# Antibody design against a lineage-specific thermal regulator protein

Target, a lineage-specific thermal regulator protein from Planctomycetota: MSGFDADLWRGSLEMMVLSALADGPKYGYLIQARLKESSGEKLSLQAGTLYPILHRLEASKLVKARWDEGTGRRRKWYELTAAGRKQLTHQVREWHSFVECIRGVLGSAFEPGMNPA

Starting antibody Fv, numbered sequentially along each chain: VH: EVQLQESGPSLVKPSQTLSLTCSVTGDSRTLYDLSWIRKFPGNKLEYMGYIHKSGNTNYHPSLKSRISITRDTSKNQYYLQLNSVTTEDTATYYCASLWKGVWGAGTTVTVSS VL: DIVLTQSPATLSVTPGDSVSLSCRASQSVNELLHWYQQKSHESPRLLIKYADELESGIPSRFSGSGSGTDFTLSINSVETEDFGMYFCQQLESTPYTFGGGTKLEIK

The predicted pose of the binder on its target:
């Protein structure tokens, strides 16, 4: 976990992993790569963090896994289920509402306190 | 597919600013970073920096004091500025999406009086 | 900075030979390593992404292997269009870095 305070990340990690799968199936290294790429290196999710999340998402039927041997090595691909895609949409909407709520509470402090990255 | 094409002057005088444009065509929806890379006459490649979709930039530490990477999303164009050039900045300049492994054709810039 | 060291610097072969090119990283880059081919006066062409994934449209005689610090690009039965420079490139951390290259040339 680098780039942001861990408490800010924790509530969003499952949504971010689901989002990394939105455009198609990926194995774990591709999920990590997508998150680094899409966050501009701010989200470097270690295997010890990622795979427990994937396990929970699979247990909750939000992702499914399949084995693929397309490169001569057997790898486990993850893919959003219909339920996973619905959950992603829901979590994104909830996040938008949460941000607007916090913006209202913080008022002018929200703008000056949000420094450029 | 995404396509990249560099444009700009082929000759720049020492102490001037090198300005290049990268034009992006095709499907850029998954283009998160646009990087600038240069290849020196000895075939050494150097990452110069990137601009992320968020607007954040990352610059190679050796160039940080004189480089600027910007973009115009309405034109789908990206810009490199390198200030105070010397003959050591003579190179072929590329824009690229390094995560996708897609490169422009490159443009050769000579810094000479 | 992560240093990528390629060996050999030059490889002289006859068409039909099989070859292996090495890229060694000064610290782990996990699987975040790409291989490129660059011929004279051309832009780099992606061959292998993420250490071992063959890019679409690249002939199957190309393959990649390795993880962490040691990586190999293999070409089975080199063809005349394969001569040129080969580079590795890491995406583990900025500044992103490139290997010094291996020149594959006709013997």
């Amino acid at each position: 976990m680098s780039g942001f305070d861990a408490d800010l990340w924790r509530g969003s990690l499952e949504m971010m992993v689901l989002s990394a799968l939105a455009d198609g199936p990926k194995y774990g290294y591709l999920i990590q790569a997508r998150l680094k790429e899409s966050s501009g290196e701010k989200l470097s999710l270690q295997a010890g963090t990622l795979y427990p999340i994937l396990h929970r998402l699979e247990a909750s039927k939000l992702v499914k896994a399949r084995w693929d041997e397309g490169t001569g090595r057997r790898r486990k691909w993850y893919e959003l289920t219909a339920a996973g895609r619905k959950q992603l949409t829901h979590q994104v909407r909830e996040w938008h509402s949460f941000v607007e709520c916090i913006r209202g509470v913080l008022g002018s402090a929200f703008e000056p306190g949000m420094n450029p990255a | 597919e995404v396509q990249l094409q560099e444009s700009g002057p082929s000759l720049v005088k020492p102490s001037q600013t090198l300005s290049l444009t990268c034009s992006v065509t095709g499907d850029s929806r998954t283009l998160y970073d646009l990087s600038w890379i240069r290849k020196f006459p000895g075939n050494k490649l150097e990452y110069m920096g990137y601009i992320h979709k968020s607007g954040n930039t990352n610059y190679h530490p050796s160039l940080k004091s004189r480089i600027s990477i910007t973009r115009d999303t309405s034109k789908n164009q990206y810009y490199l500025q390198l200030n105070s050039v010397t003959t050591e900045d003579t190179a072929t300049y590329y824009c690229a999406s390094l995560w996708k492994g897609v490169w422009g054709a490159g443009t050769t810039v000579t810094v000479s009086s | 900075d992560i240093v990528l060291t390629q060996s050999p610097a030059t490889l002289s072969v006859t068409p039909g030979d099989s070859v292996s090119l090495s890229c060694r990283a000064s610290q782990s880059v996990n699987e975040l390593l790409h291989w490129y081919q660059q011929k004279s006066h051309e832009s780099p062409r992606l061959l292998i992404k993420y250490a071992d994934e063959l890019e679409s449209g690249i002939p199957s005689r190309f393959s990649g292997s390795g993880s962490g610090t040691d990586f190999t690009l293999s070409i089975n039965s080199v063809e005349t269009e394969d001569f040129g420079m080969y580079f590795c490139q890491q995406l583990e951390s900025t500044p992103y870095t490139f290997g010094g290259g291996t020149k594959l040339e006709i013997k």

All structures were modelled, and every effect on binding was predicted from them rather than measured.

## 1. Heavy-chain D33K, light-chain D52E/Y96I

Heavy-chain D33K with light-chain D52E/Y96I was expected to hurt binding badly. In the starting design, D33 had no stable contact, D52 formed a salt bridge with target R75, and Y96 packed against and hydrogen-bonded to target E41. Isoleucine cannot supply that hydrogen bond, but the variant could not be placed reliably, leaving the cause uncertain.

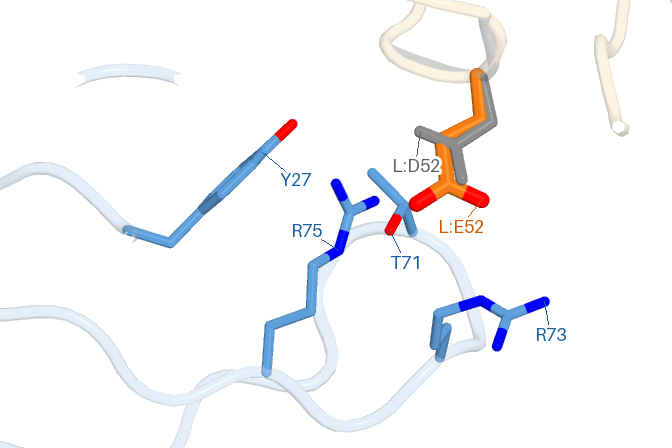
Light-chain D52E overlaid on the earlier pose near target R73 and R75, with the old side chain gray, the new one orange and target residues blue. Throughout, dashed lines are the polar contacts of just the one model drawn; the text follows the consensus of the predictions, so the two can differ.

## 2. Heavy-chain Y50L/K100T

Heavy-chain Y50L/K100T was expected to make little difference. The antibody adopted another pose, in which L50 lacked the tyrosine's hydrogen bond to the target G40 backbone. Position 100 went from grazing target E37 to packing against target D23. The starting design remained the current lead.

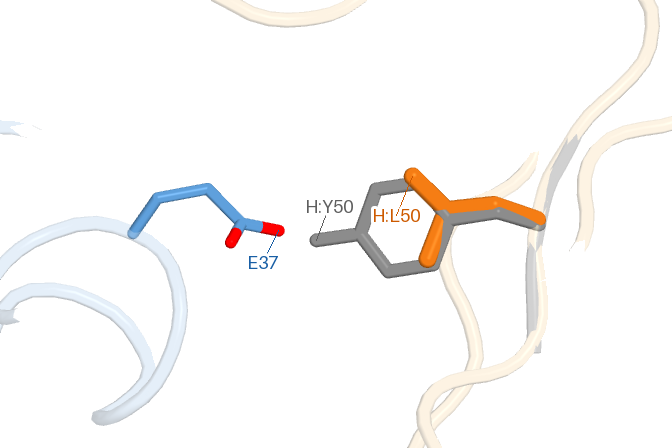
Heavy-chain Y50L near target E37, with the old binder overlaid on the new pose.

## 3. Light-chain E31R/E53I

Light-chain E31R/E53I was expected to help greatly and became the current lead. In CDR-L1, R31 kept the packing against target Y29 and added a backbone hydrogen bond to it, despite lying near the positive target residues R73 and R75. Light-chain N30 and L32 also settled against Y29. In CDR-L2, I53 packed on target L30, which the glutamate had only brushed. A better fit around this largely nonpolar patch probably explained the gain.

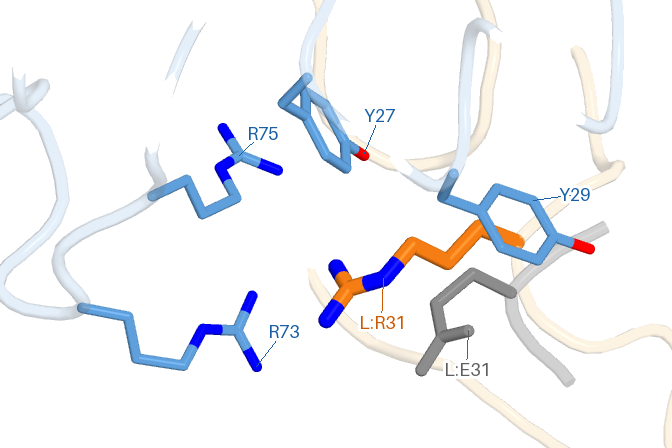
Light-chain E31R beside target Y27, Y29, R73 and R75.

## 4. Light-chain L32V/Y96L

A large loss was expected from light-chain L32V/Y96L, which was dropped. Valine shortened a side chain that had packed on target Y29, while leucine removed the hydroxyl available to target E41. Either might have mattered, but no dependable pose emerged to show how.

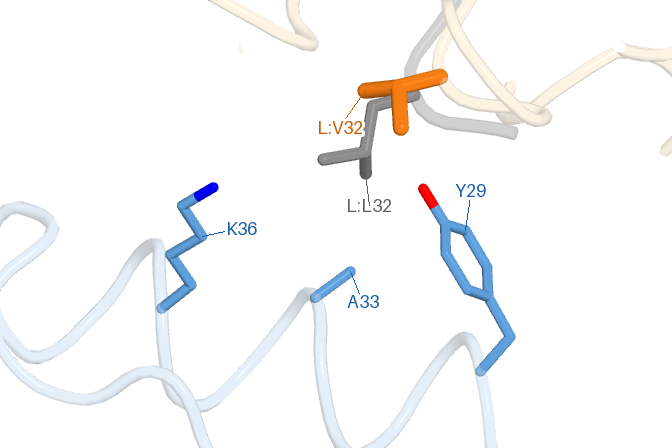
Light-chain L32V near target Y29, A33 and K36.

## 5. Heavy-chain K100R, light-chain L32W

Heavy-chain K100R with light-chain L32W was expected to hurt and was not kept. R100 only skimmed target E37, whereas the lysine had sat near target R34. W32 extended its packing from target Y29 to Q32 and A33, and light-chain I53 reached Y29. However, light-chain N30 lost its packing on Y29 and R31 its backbone hydrogen bond, suggesting that the bulky ring unsettled its loop.

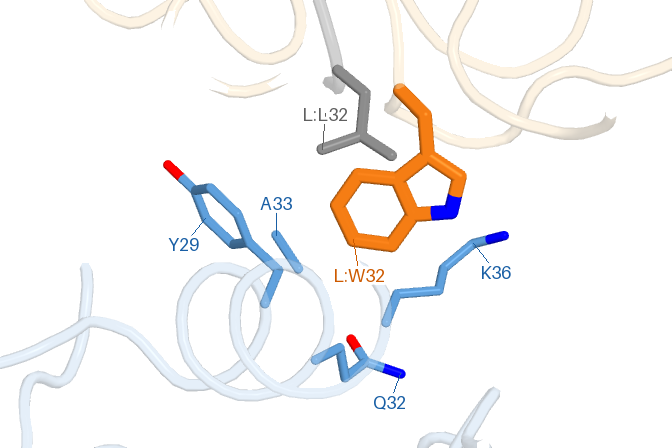
Light-chain L32W against target Y29, Q32, A33 and K36.

## 6. Heavy-chain D33S, light-chain L91S

Combining heavy-chain D33S and light-chain L91S was expected to hurt severely, so the current lead stood. Both positions had only marginal contacts before and after. Elsewhere, light-chain R31 gained a hydrogen bond to target Y27, but heavy-chain Y32 lost its packing on target R34 and E37, and heavy-chain H52 lost its bond to the E37 backbone. The replaced side chains may have been supporting neighbouring loops.

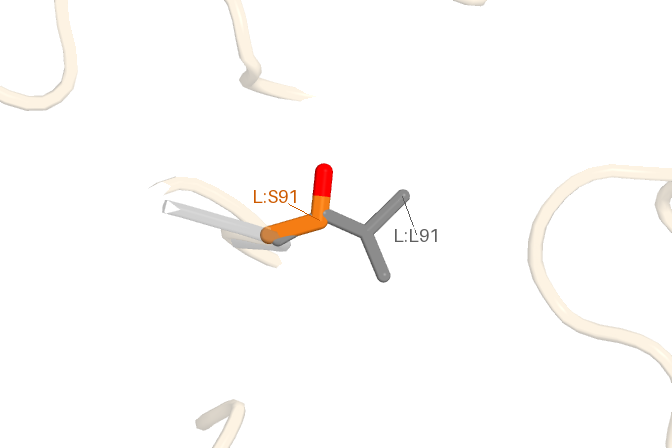
Light-chain L91S, with no target residue close enough to draw.

## 7. Heavy-chain Y32K/D33Y, light-chain R31E

Heavy-chain Y32K/D33Y with light-chain R31E was also expected to hurt substantially and was discarded. K32 still packed on target E37 and S38 but brought positive charge near target R34, while Y33 gained packing on target E37 and G40. E31 formed a salt bridge with target R73 and a hydrogen bond to Y27, yet lost the backbone bond to Y29. Light-chain Y50 also left target A33. These losses and the repulsion apparently outweighed the additions.

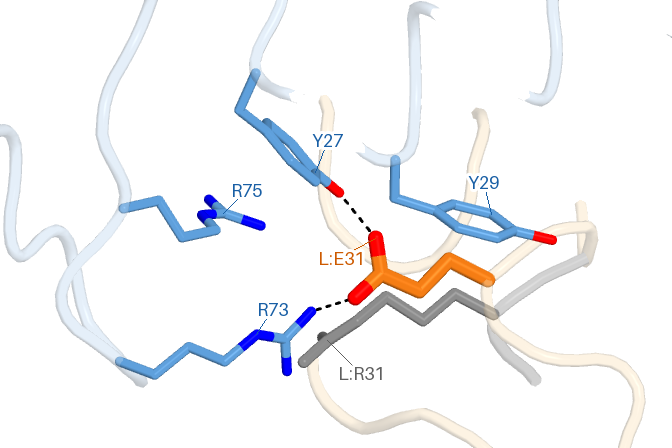
Light-chain R31E near target Y27, Y29, R73 and R75.

## 8. Heavy-chain T30N/L34W, light-chain N30E

Heavy-chain T30N/L34W with light-chain N30E was expected to help, making it the current lead. Light-chain E30 retained the packing on target Y29 and added a hydrogen bond, a plausible benefit since carboxylates pair well with tyrosine hydroxyls. Heavy-chain N30 remained peripheral and W34 made no stable contact, so their contribution was unclear. Heavy-chain W99 gained packing on target E41, while heavy-chain Y50 gave up its bond to target G40.

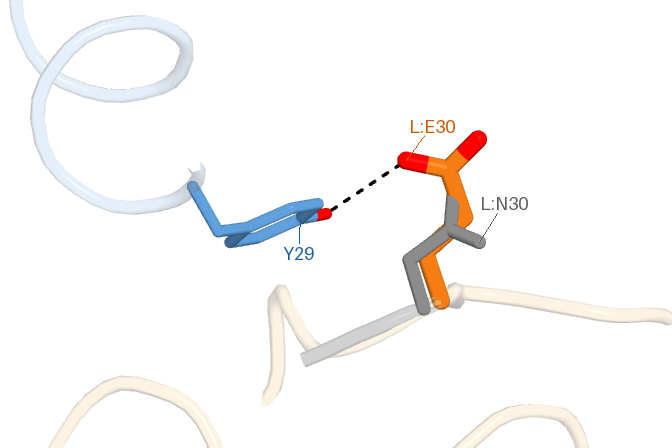
Light-chain N30E beside target Y29.

## 9. Heavy-chain Y32R/W99F

Heavy-chain Y32R/W99F was rejected, as it was expected to hurt considerably. R32 kept the packing on target E37 and S38 and hydrogen-bonded to S38, but put like charge beside target R34. In CDR-H3, the smaller F99 covered target K36 and E37 without reaching E41. The pose shifted, and light-chain E30 and R31 lost their hydrogen bonds to target Y29.

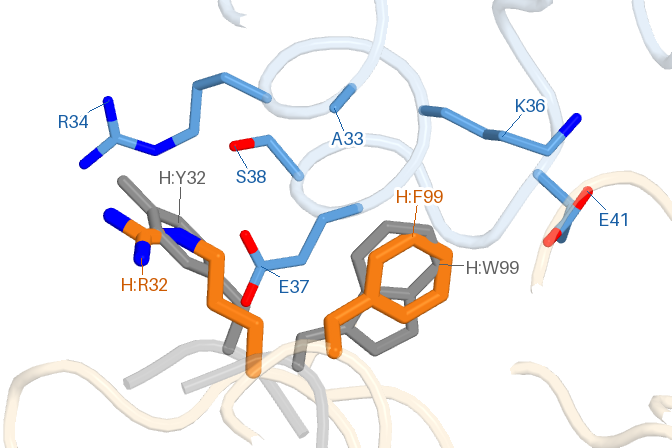
Heavy-chain Y32R/W99F near target R34, K36, E37, S38 and E41.

## 10. Light-chain R31E/I53E

Light-chain R31E/I53E, which restored the starting glutamates, was expected to hurt sharply and was not retained. E31 again gained a salt bridge with target R73 and lacked the backbone bond to target Y29. Position 53 made only glancing contacts with either side chain. Light-chain E30 lost its hydrogen bond to Y29 and L32 its packing there, suggesting that the fit around this tyrosine mattered more than matching the nearby charge.

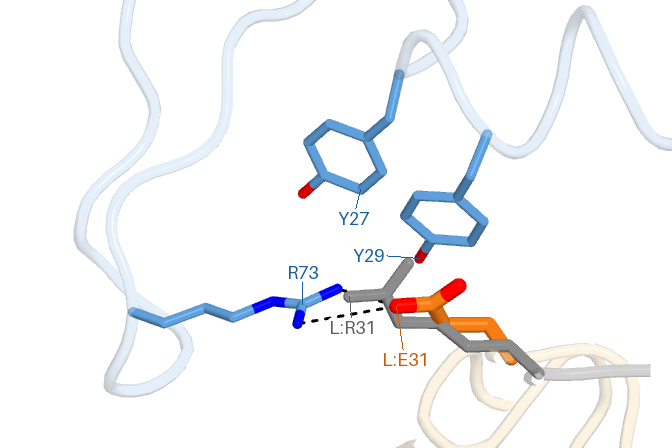
Light-chain R31E near target Y27, Y29 and R73.

## 11. Heavy-chain N56Q, light-chain Y96K

Heavy-chain N56Q with light-chain Y96K was expected to hurt, leaving the current lead in place. Q56 turned a faint contact with target K42 into a hydrogen bond. K96 replaced the tyrosine's packing and hydrogen bond at target E41 with a salt bridge, and light-chain T94 also bonded to E41. Heavy-chain H52 lost its packing on target S39, but the contacts did not clearly explain the decline.

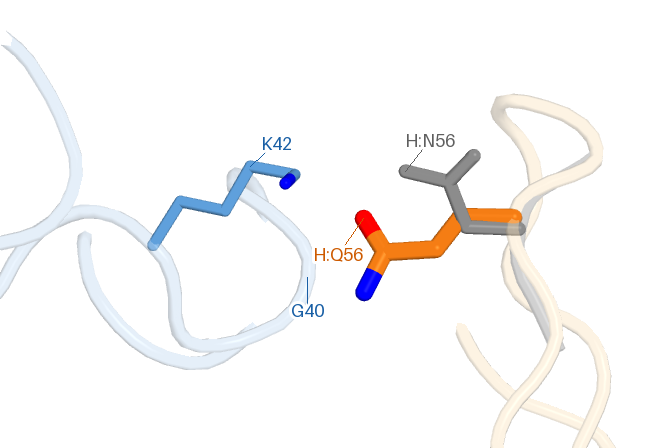
Heavy-chain N56Q near target G40 and K42.

## 12. Light-chain R31Q/Y50K

Light-chain R31Q/Y50K was expected to do major harm and was set aside. R31 had engaged target Y29, and Y50 had lain against target L30 and A33. Lysine seemed a poor substitute for an aromatic ring on that nonpolar surface, although no trustworthy pose was available to support this.

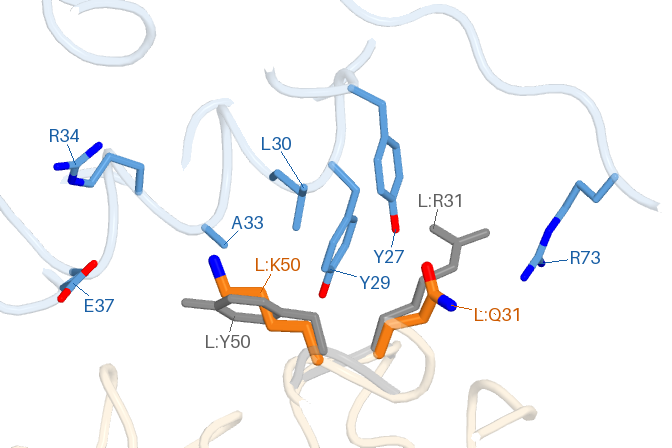
Light-chain R31Q/Y50K overlaid on the earlier pose near target Y29, L30, A33 and R73.

## 13. Heavy-chain Y32D, light-chain L32F

Heavy-chain Y32D with light-chain L32F was expected to hurt and went no further. D32 formed a salt bridge with target R34, but sat near the negative E37 and no longer packed on S38. With opposite target charges so close, this position may suit a neutral residue best. F32 packed on target A33 and K36 instead of Y29, and light-chain E30 lost its hold on Y29 too.

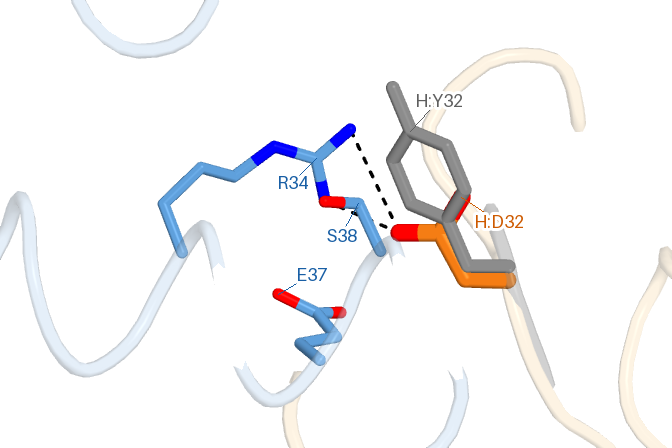
Heavy-chain Y32D near target R34, E37 and S38.

## 14. Heavy-chain W99H, light-chain D52Y

Heavy-chain W99H with light-chain D52Y was expected to hurt markedly, and the current lead was kept. H99 hydrogen-bonded to target E41, but the tryptophan's broad packing shrank to E37 alone. Y52 packed on target Y29 and R75 and hydrogen-bonded to R75, at the cost of the aspartate's salt bridges with R73 and R75. Light-chain E30 also lost its bond to Y29. The new contacts were apparently poor compensation.

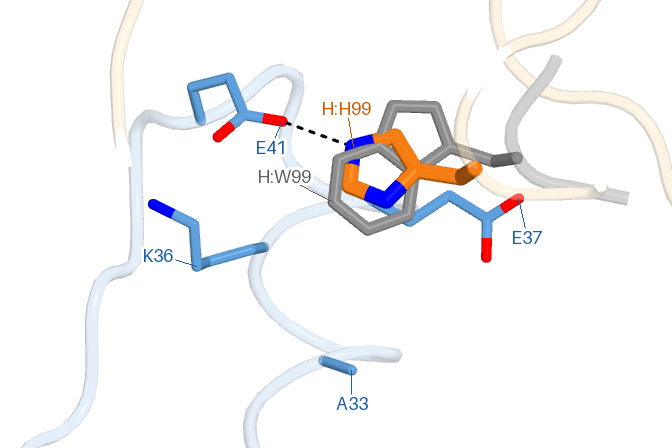
Heavy-chain W99H near target A33, K36, E37 and E41.

## 15. Heavy-chain D33Y, light-chain Y96R

Heavy-chain D33Y with light-chain Y96R was expected to help and became the current lead. Y33 removed a negative charge beside target E37, packed on E37, G40 and E41, and hydrogen-bonded to E41. R96 exchanged the old tyrosine contacts for a salt bridge with E41. Heavy-chain N30 gained a hydrogen bond to target R34, though light-chain E92 lost its bonds to target K36. Since D33Y and a positive residue at 96 had each appeared in poorer variants, the benefit may have depended on their pairing.

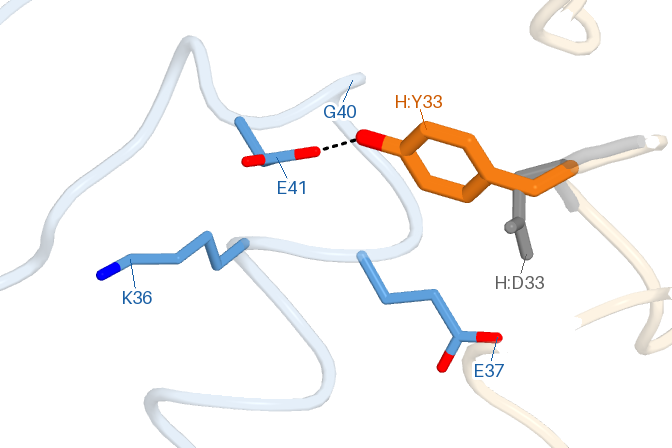
Heavy-chain D33Y against target K36, E37, G40 and E41.

## What the predictions favored

The best design carried heavy-chain T30N/D33Y/L34W and light-chain N30E/E31R/E53I/Y96R. It had a confidently modelled interface and was expected to bind far better than the starting antibody.

Final sequence: VH: EVQLQESGPSLVKPSQTLSLTCSVTGDSRNLYYWSWIRKFPGNKLEYMGYIHKSGNTNYHPSLKSRISITRDTSKNQYYLQLNSVTTEDTATYYCASLWKGVWGAGTTVTVSS VL: DIVLTQSPATLSVTPGDSVSLSCRASQSVERLLHWYQQKSHESPRLLIKYADILESGIPSRFSGSGSGTDFTLSINSVETEDFGMYFCQQLESTPRTFGGGTKLEIK

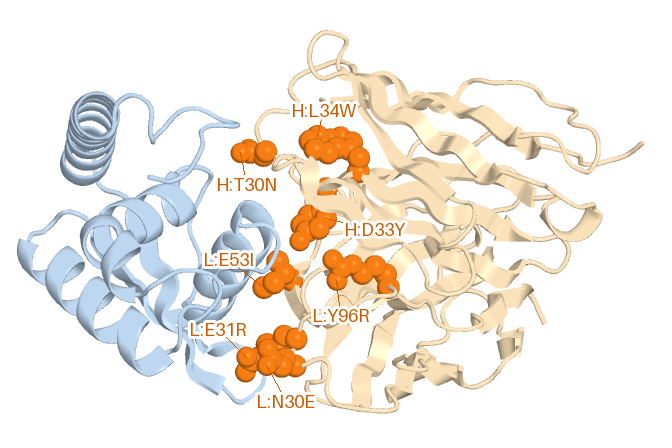
The final complex, with the target pale blue, the binder pale orange and side chains that differ from the start shown as orange spheres.

Mutations were always tested in groups, so preferences at individual positions remained inferences. Around target Y29, L30 and A33, the predictions favored close packing supported by hydrogen bonds. Light-chain E30, R31 and L32 gathered around Y29, while aromatic Y50 and nonpolar I53 covered L30. Acidic light-chain D52 paired with target R75.

Along target K36 to E41, they favored large aromatics at heavy-chain 32, 33 and 99, with heavy-chain H52 hydrogen-bonding to the target backbone. Target E41 was best served by heavy-chain Y33 together with light-chain R96.

The changes to avoid were charge at heavy-chain 32, smaller rings at heavy-chain 99, aliphatic residues at light-chain 96, serines at heavy-chain 33 and light-chain 91 together, and replacement of light-chain R31, L32, Y50 or D52. An added salt bridge did not ensure better predicted binding, particularly when the hold on target Y29 loosened.